Tuning a minibinder against bacterial superoxide dismutase

The starting design is a 64-residue helical minibinder that rests its first and third helices on a bacterial superoxide dismutase. Structures and outcomes are all computed, so any verdict on binding reflects how a modelled interface scores rather than a measurement.

Target: MKHELMKLPYAIDALAPCMSQETLEFHHGKHHQTYVNNLNNLIPGTEFENLSLEDIVKKSSGGIFNNAAQVFNHDFFFSGLTPNQGAIPASVEAALTKAFGSVEKFKEEFTAKAIGQFGSGWAWLVKDASGDLKIVTTSNAGCPITEGLTPVLTCDVWEHAYYIDVRNARPKFLENFWQLVNWDFVAKNLG

Starting design: DLQEKSYELRDEFVARGEKDKELFKKEFKEFLLENGVTEEEYKNDGEEFVEEQVFIYFEYIFKQ

In silico complex, binder last:
Amino acid sequence: MKHELMKLPYAIDALAPCMSQETLEFHHGKHHQTYVNNLNNLIPGTEFENLSLEDIVKKSSGGIFNNAAQVFNHDFFFSGLTPNQGAIPASVEAALTKAFGSVEKFKEEFTAKAIGQFGSGWAWLVKDASGDLKIVTTSNAGCPITEGLTPVLTCDVWEHAYYIDVRNARPKFLENFWQLVNWDFVAKNLG
Amino acid sequence: DLQEKSYELRDEFVARGEKDKELFKKEFKEFLLENGVTEEEYKNDGEEFVEEQVFIYFEYIFKQ
Repeated sequence: MKHELMKLPYAIDALAPCMSQETLEFHHGKHHQTYVNNLNNLIPGTEFENLSLEDIVKKSSGGIFNNAAQVFNHDFFFSGLTPNQGAIPASVEAALTKAFGSVEKFKEEFTAKAIGQFGSGWAWLVKDASGDLKIVTTSNAGCPITEGLTPVLTCDVWEHAYYIDVRNARPKFLENFWQLVNWDFVAKNLG
Repeated sequence: DLQEKSYELRDEFVARGEKDKELFKKEFKEFLLENGVTEEEYKNDGEEFVEEQVFIYFEYIFKQ
């Protein structure tokens, strides 16, 4: 199976000024593409050659895992952004209020976790097997589907995700991120 | 905190115009070990952190 770089669901300049065209040219066009290329170079002749991306993430290790998980994580991240953020759906607001006390409390906790993740990694809103929502972080390529968790929203906190726009100011990146969240995508992932 | 100290170290490389990628990696590894990162933690997570620092410095900062 040959994996392909996802097409962005918006124009390359559509997320500006929160996320610049230059950032997307590098983050999607170079970083994400490189993970896809590496994955495709590593899997021929292995047990992973014909598996879906999710199955590779769940079953692989080493370089195959690192590249497959980063393809998955970036697919999820870019799908969770929109240039046309609408109102938060009532179902999303209700779920976040139940789990965290309010949407505002959720954003505060998520932001704190994202900023506190040392070095490279990801912050996630996930749903566990019991249907409960929680916020987790993963280091590097780590991905919550390996732990049986269902991703709902993610934020990439690798420095390459934000350096071009805000240098090392991860808190400013998170401020911009909240203006870009595709809440309909979140609703879909909640089920 | 370690992240802030890492940025300070990278700024020192910027100031001196460091062009030696292997020296950059070596000094960053030594910095992590001196600041409480074990060899096992380095192998598991810290090495990739250093590679990200190499990328940011040589592709975004230095080439600019």

From the binder's first helix, Leu2 and Gln3 lie against target Phe118, and Arg10 pairs with target Glu159. Its third helix runs from target Asn140 past Trp158 and His160 to Tyr163. Substitutions below are always in the binder, and each mutant is compared with the working design, the best so far.

The first mutant takes tyrosine 7 to glutamine, aspartate 45 to glutamate, glutamate 48 to aspartate and tyrosine 60 to glutamine. Predicted affinity falls, and no reliable pose emerges. Tyr60 had touched target Phe26, His160, Tyr163 and Ile164 and hydrogen-bonded to His31. Glutamine probably cannot cover that largely aromatic patch, though the other substitutions may contribute.

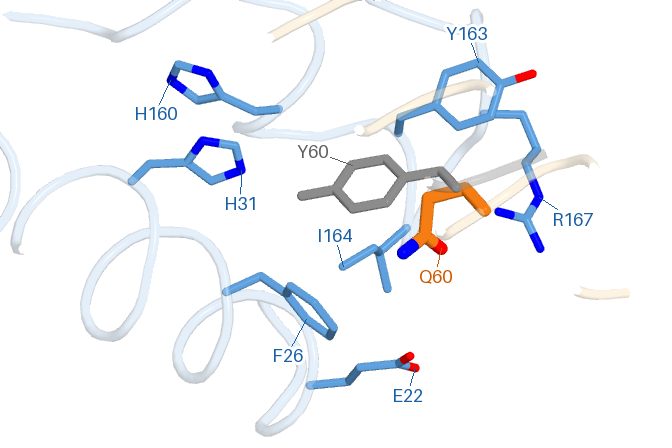
Tyrosine 60 to glutamine near target Phe26, His31 and Tyr163, with the old side chain gray, the new one orange and target residues blue. Dashes in these pictures mark polar contacts in a single prediction; a bond that most other predictions lack is treated as absent in the text.

Changing glutamate 48 to glutamine, phenylalanine 55 to tyrosine, isoleucine 56 to asparagine and tyrosine 60 to leucine underperforms in silico. The placement is uncertain, but asparagine puts a polar group where Ile56 fitted against target Glu159, His160 and Tyr163, and leucine lacks Tyr60's ring and hydroxyl.

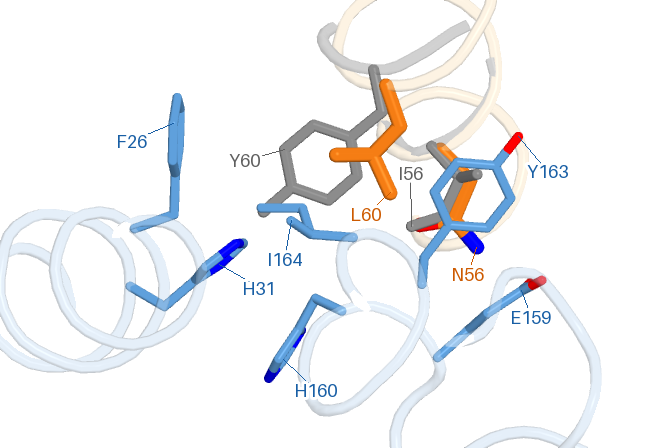
Tyrosine 60 to leucine and isoleucine 56 to asparagine, overlaid on the earlier pose by target His160 and Tyr163.

With glutamine 3 to glutamate, arginine 10 to leucine, phenylalanine 55 to tyrosine and isoleucine 56 to threonine, predicted affinity falls sharply. No dependable complex is modelled. Leucine cannot keep Arg10's salt bridge to target Glu159, and glutamate lacks the amide that likely donated Gln3's hydrogen bond to the target Gly119 backbone.

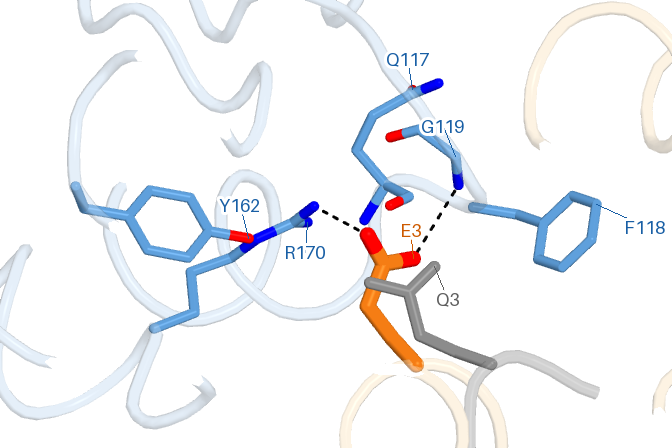
Glutamine 3 to glutamate beside target Phe118, Gly119 and Arg170.

Leucine 2 to methionine, glutamine 3 to leucine, isoleucine 56 to valine and tyrosine 60 to glutamate come out behind in the prediction, with the pose unresolved. Leu3 has no hydrogen-bonding side chain, and Glu60 offers a charge where a ring lay against target Phe26 and Ile164. Either could matter.

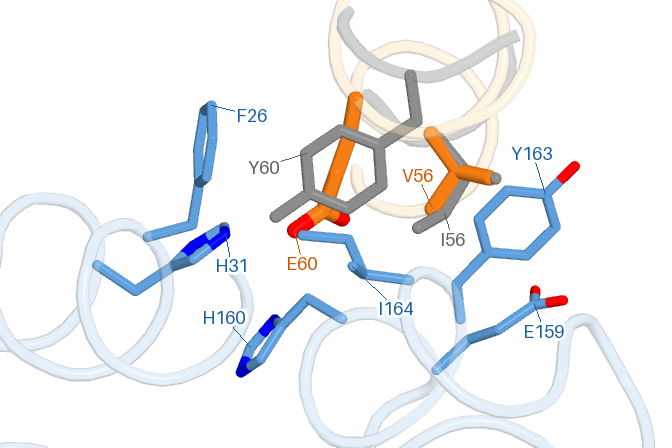
Tyrosine 60 to glutamate and isoleucine 56 to valine, superposed on the earlier pose near target Phe26 and Tyr163.

The calculation strongly disfavors arginine 10 to glutamine, glutamate 52 to tyrosine and tyrosine 60 to aspartate, and finds no convincing pose. Glu52 had nestled against target Trp158 and His160, hydrogen-bonding to His160 and the backbone of Glu159 and His160. A bulky ring seems ill suited there, although the salt bridge and Tyr60 go too.

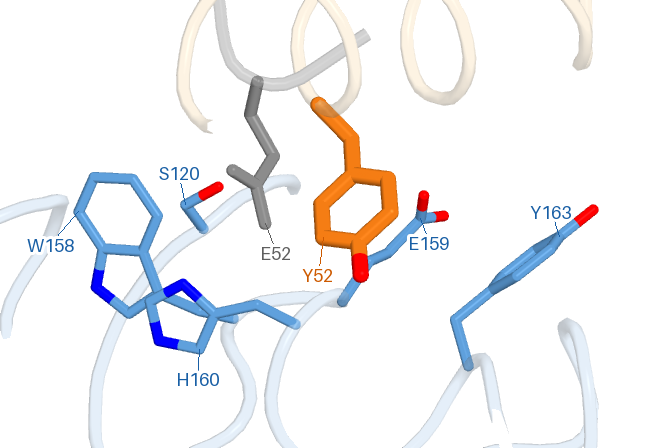
Glutamate 52 to tyrosine near target Trp158, Glu159 and His160.

Glutamate 8 to lysine, valine 14 to alanine, glutamate 47 to lysine and glutamate 52 to aspartate leave predicted affinity about level. Only position 52 steadily touches the target. Aspartate loses the bond to the target Glu159 backbone but keeps those to His160, suggesting a shorter carboxylate can serve here. The starting design remains the working design.

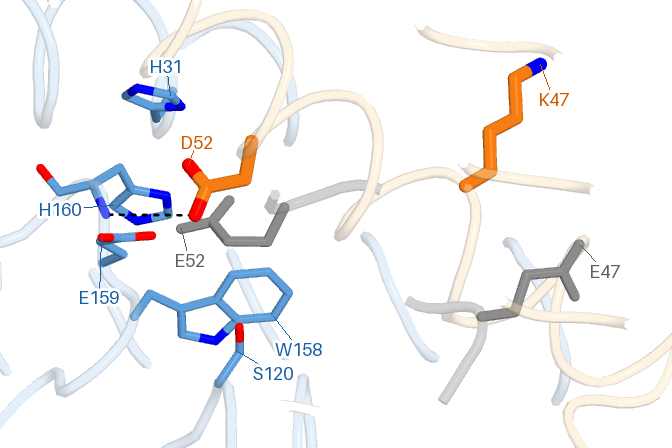
Glutamate 52 to aspartate and glutamate 47 to lysine, with target Trp158 and His160.

Aspartate 45 to glutamate, glutamate 48 to valine, phenylalanine 49 to tryptophan and lysine 63 to proline come out ahead in the prediction and form the new working design. Val48 keeps contact with target Asn140 and Trp158 without carrying a charge, and Trp49 sets a larger ring on target Phe118 and Gly119. Glu45 bonds to target Asn140 through its backbone, while Pro63 makes no steady contact. Better nonpolar packing is plausible, but no substitution is isolated.

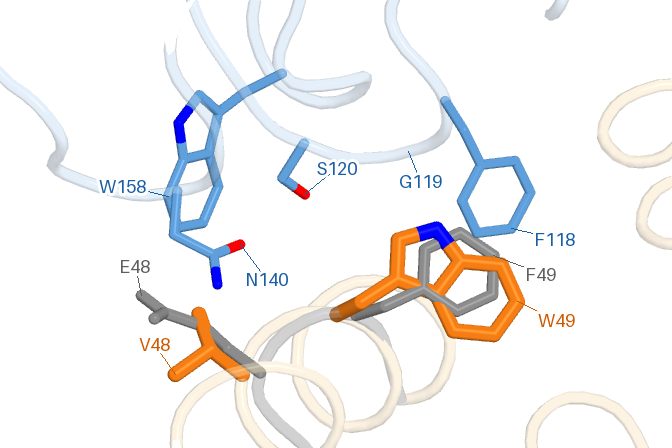
Phenylalanine 49 to tryptophan and glutamate 48 to valine by target Phe118, Gly119, Asn140 and Trp158.

A mutant with leucine 2 to valine, tyrosine 7 to threonine, tryptophan 49 to serine and glutamine 53 to histidine is far inferior by the score. Its position cannot be pinned down. Shrinking both Leu2 and Trp49 probably uncovers target Phe118, and threonine may not reach target Asn168 as Tyr7 did.

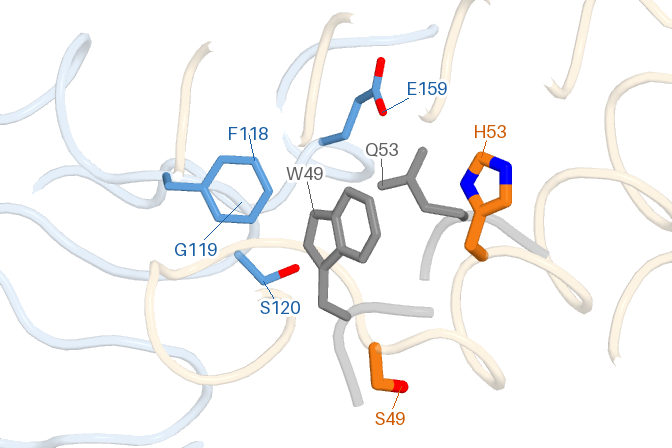
Tryptophan 49 to serine and glutamine 53 to histidine, laid on the earlier pose near target Phe118 and Glu159.

Arginine 10 to asparagine, glutamate 52 to tyrosine and phenylalanine 55 to tyrosine send predicted affinity steeply down, leaving no trustworthy pose. Again the charged partner of target Glu159 and the carboxylate at target His160 disappear together, so their effects cannot be separated.

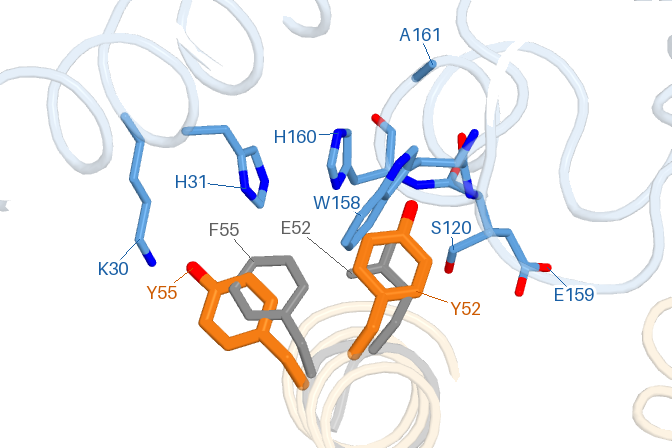
Glutamate 52 to tyrosine and phenylalanine 55 to tyrosine, overlaid on the earlier pose by target His31 and His160.

Glutamine 3 to asparagine, tryptophan 49 to aspartate and phenylalanine 55 to threonine underperform badly in silico, and the docking is uncertain. The rings that met target Phe118 and His31 give way to small polar groups. Asparagine may also be too short for Gln3's bonds to target Gly119 and Arg170.

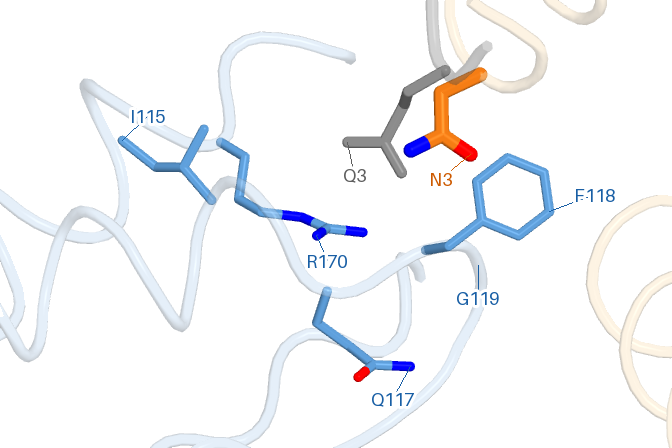
Glutamine 3 to asparagine near target Phe118, Gly119 and Arg170.

Valine 37 to leucine, on its own, is favored by the calculation and is carried forward. Neither side chain at this loop position steadily touches the target. Elsewhere, binder Tyr7 and Gln53 pick up target Glu159, and Asn44 replaces Glu45 in bonding to target Asn140. The effect may be indirect, and the contacts do not settle why.

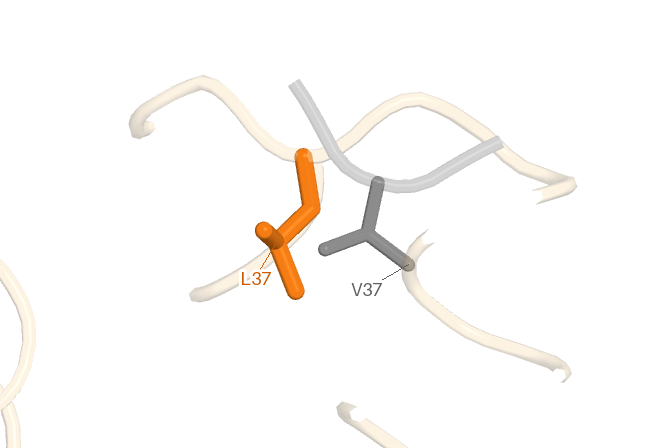
Valine 37 to leucine, with no target residue near enough to draw.

For glutamate 45 to lysine, glutamate 52 to threonine and phenylalanine 55 to tryptophan, predicted affinity falls a long way. Lys45 moves from target Ser139 to Phe118, and Trp55 adds target Phe26 and His160 to His31. Thr52, however, bonds only to target Ser120. The broader ring apparently cannot make up for the lost bonds to target Glu159 and His160.

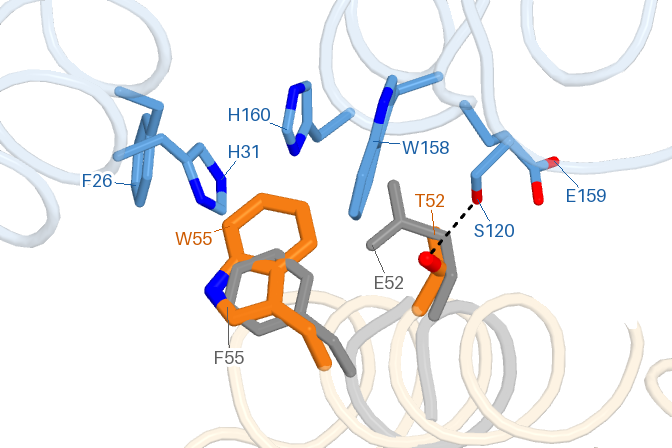
Glutamate 52 to threonine and phenylalanine 55 to tryptophan among target His31, Ser120 and His160.

Glutamine 3 to tyrosine, leucine 32 to arginine, glutamate 52 to glutamine and glutamine 53 to arginine land far behind in the prediction, without a settled pose. Gln52 keeps glutamate's shape but not its charge, which may weaken bonding around target His160. Gln3 and Gln53 also made hydrogen bonds, so the cause stays open.

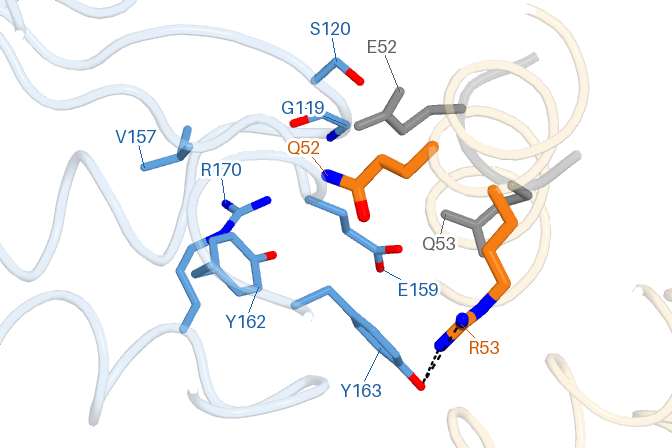
Glutamate 52 to glutamine and glutamine 53 to arginine near target Ser120, Glu159 and Tyr163.

Combining glutamate 45 to valine, valine 48 to arginine, glutamate 52 to lysine and glutamate 59 to aspartate is heavily disfavored by the calculation. No clear binding mode appears. Two long positive side chains replace the residues that met target Trp158, and lysine cannot accept hydrogen bonds as Glu52 did.

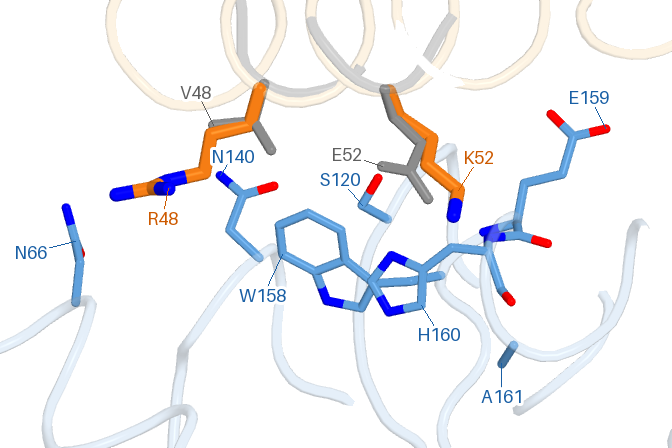
Glutamate 52 to lysine and valine 48 to arginine, superposed on the earlier pose by target Trp158 and His160.

Leucine 23 to lysine, valine 48 to glutamate, glutamate 52 to aspartate and glutamate 59 to glutamine prove much inferior by the score. Glu48 leaves target Asn140 and bonds to Tyr35, Asn66 and Gln70, while Gln59 reaches target Phe26. Asp52 holds target His160 but loses the backbone bonds. Since aspartate was tolerated earlier, the combination may be shifting the helix unfavorably.

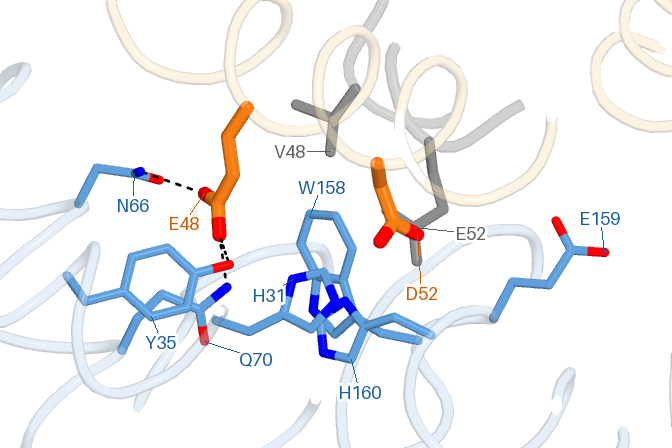
Glutamate 52 to aspartate and valine 48 to glutamate with target Tyr35, Asn66, Gln70 and His160.

With tyrosine 7 to phenylalanine, valine 48 to isoleucine and glutamate 52 to leucine, the mutant greatly underperforms in silico and has no credible pose. The first two changes are conservative, making Leu52 the likeliest cause: its side chain cannot hydrogen-bond to target Glu159 or His160.

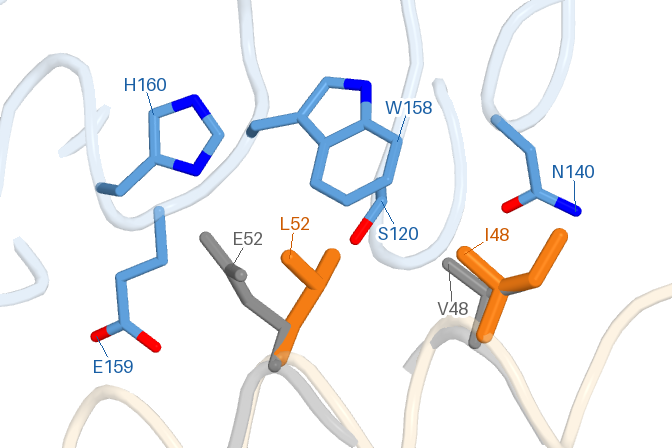
Glutamate 52 to leucine and valine 48 to isoleucine, laid on the earlier pose near target Trp158 and His160.

With valine 14 to leucine, leucine 23 to threonine and glutamate 45 to asparagine, predicted affinity rises, and all three are kept. Positions 14 and 23 make no steady target contact. Asn45 gives up the bond to target Ser139 and only grazes it, along with Phe118, Ser120 and Asn140. The contacts do not explain this gain.

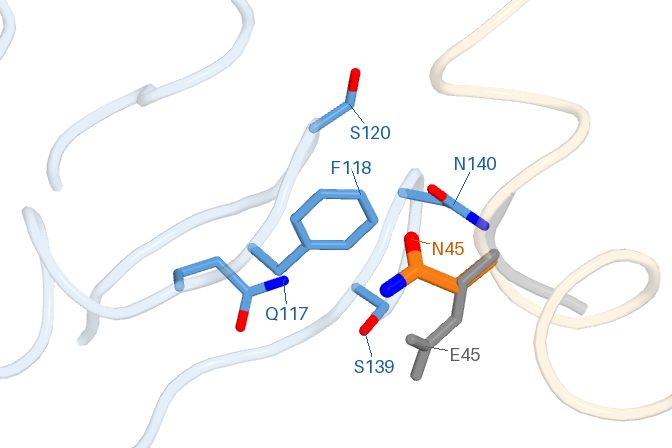
Glutamate 45 to asparagine near target Phe118, Ser139 and Asn140.

That mutant is the best overall, far ahead of the start in the prediction and with a confidently modelled interface. It carries Leu14, Thr23, Leu37, Asn45, Val48, Trp49 and Pro63.

Final design: DLQEKSYELRDEFLARGEKDKETFKKEFKEFLLENGLTEEEYKNNGEVWVEEQVFIYFEYIFPQ

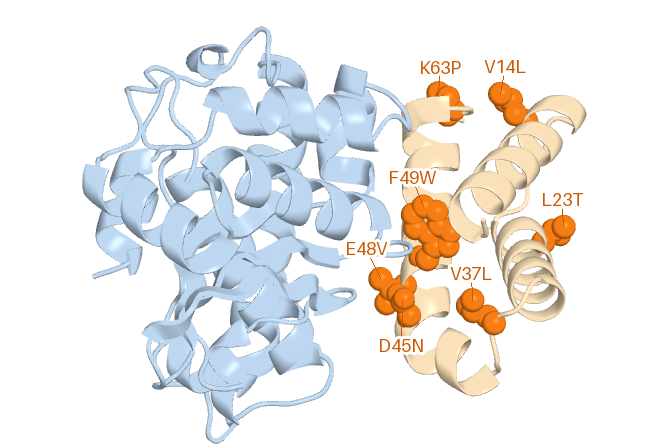
The final complex, with the target pale blue, the binder pale orange and side chains changed from the start as orange spheres.

Most substitutions came in groups, so these preferences are inferences. The predictions favor a carboxylate at binder position 52, preferably glutamate, bonding to target His160 and the neighboring backbone, with Arg10 and Gln53 engaging target Glu159. Around that polar center they favor nonpolar cover: Leu2 and Trp49 on target Phe118, a compact Val48 on Trp158, Phe55 on His31, and Ile56, Tyr60 and Ile61 on Tyr163. They also favor keeping Gln3's amide at the target Gly119 backbone and Tyr7 against target Asn168. What they disfavor are designs with neutral or positive residues at binder position 52, no arginine at 10, a charge reintroduced at 48, or small polar replacements at 49, 56 and 60.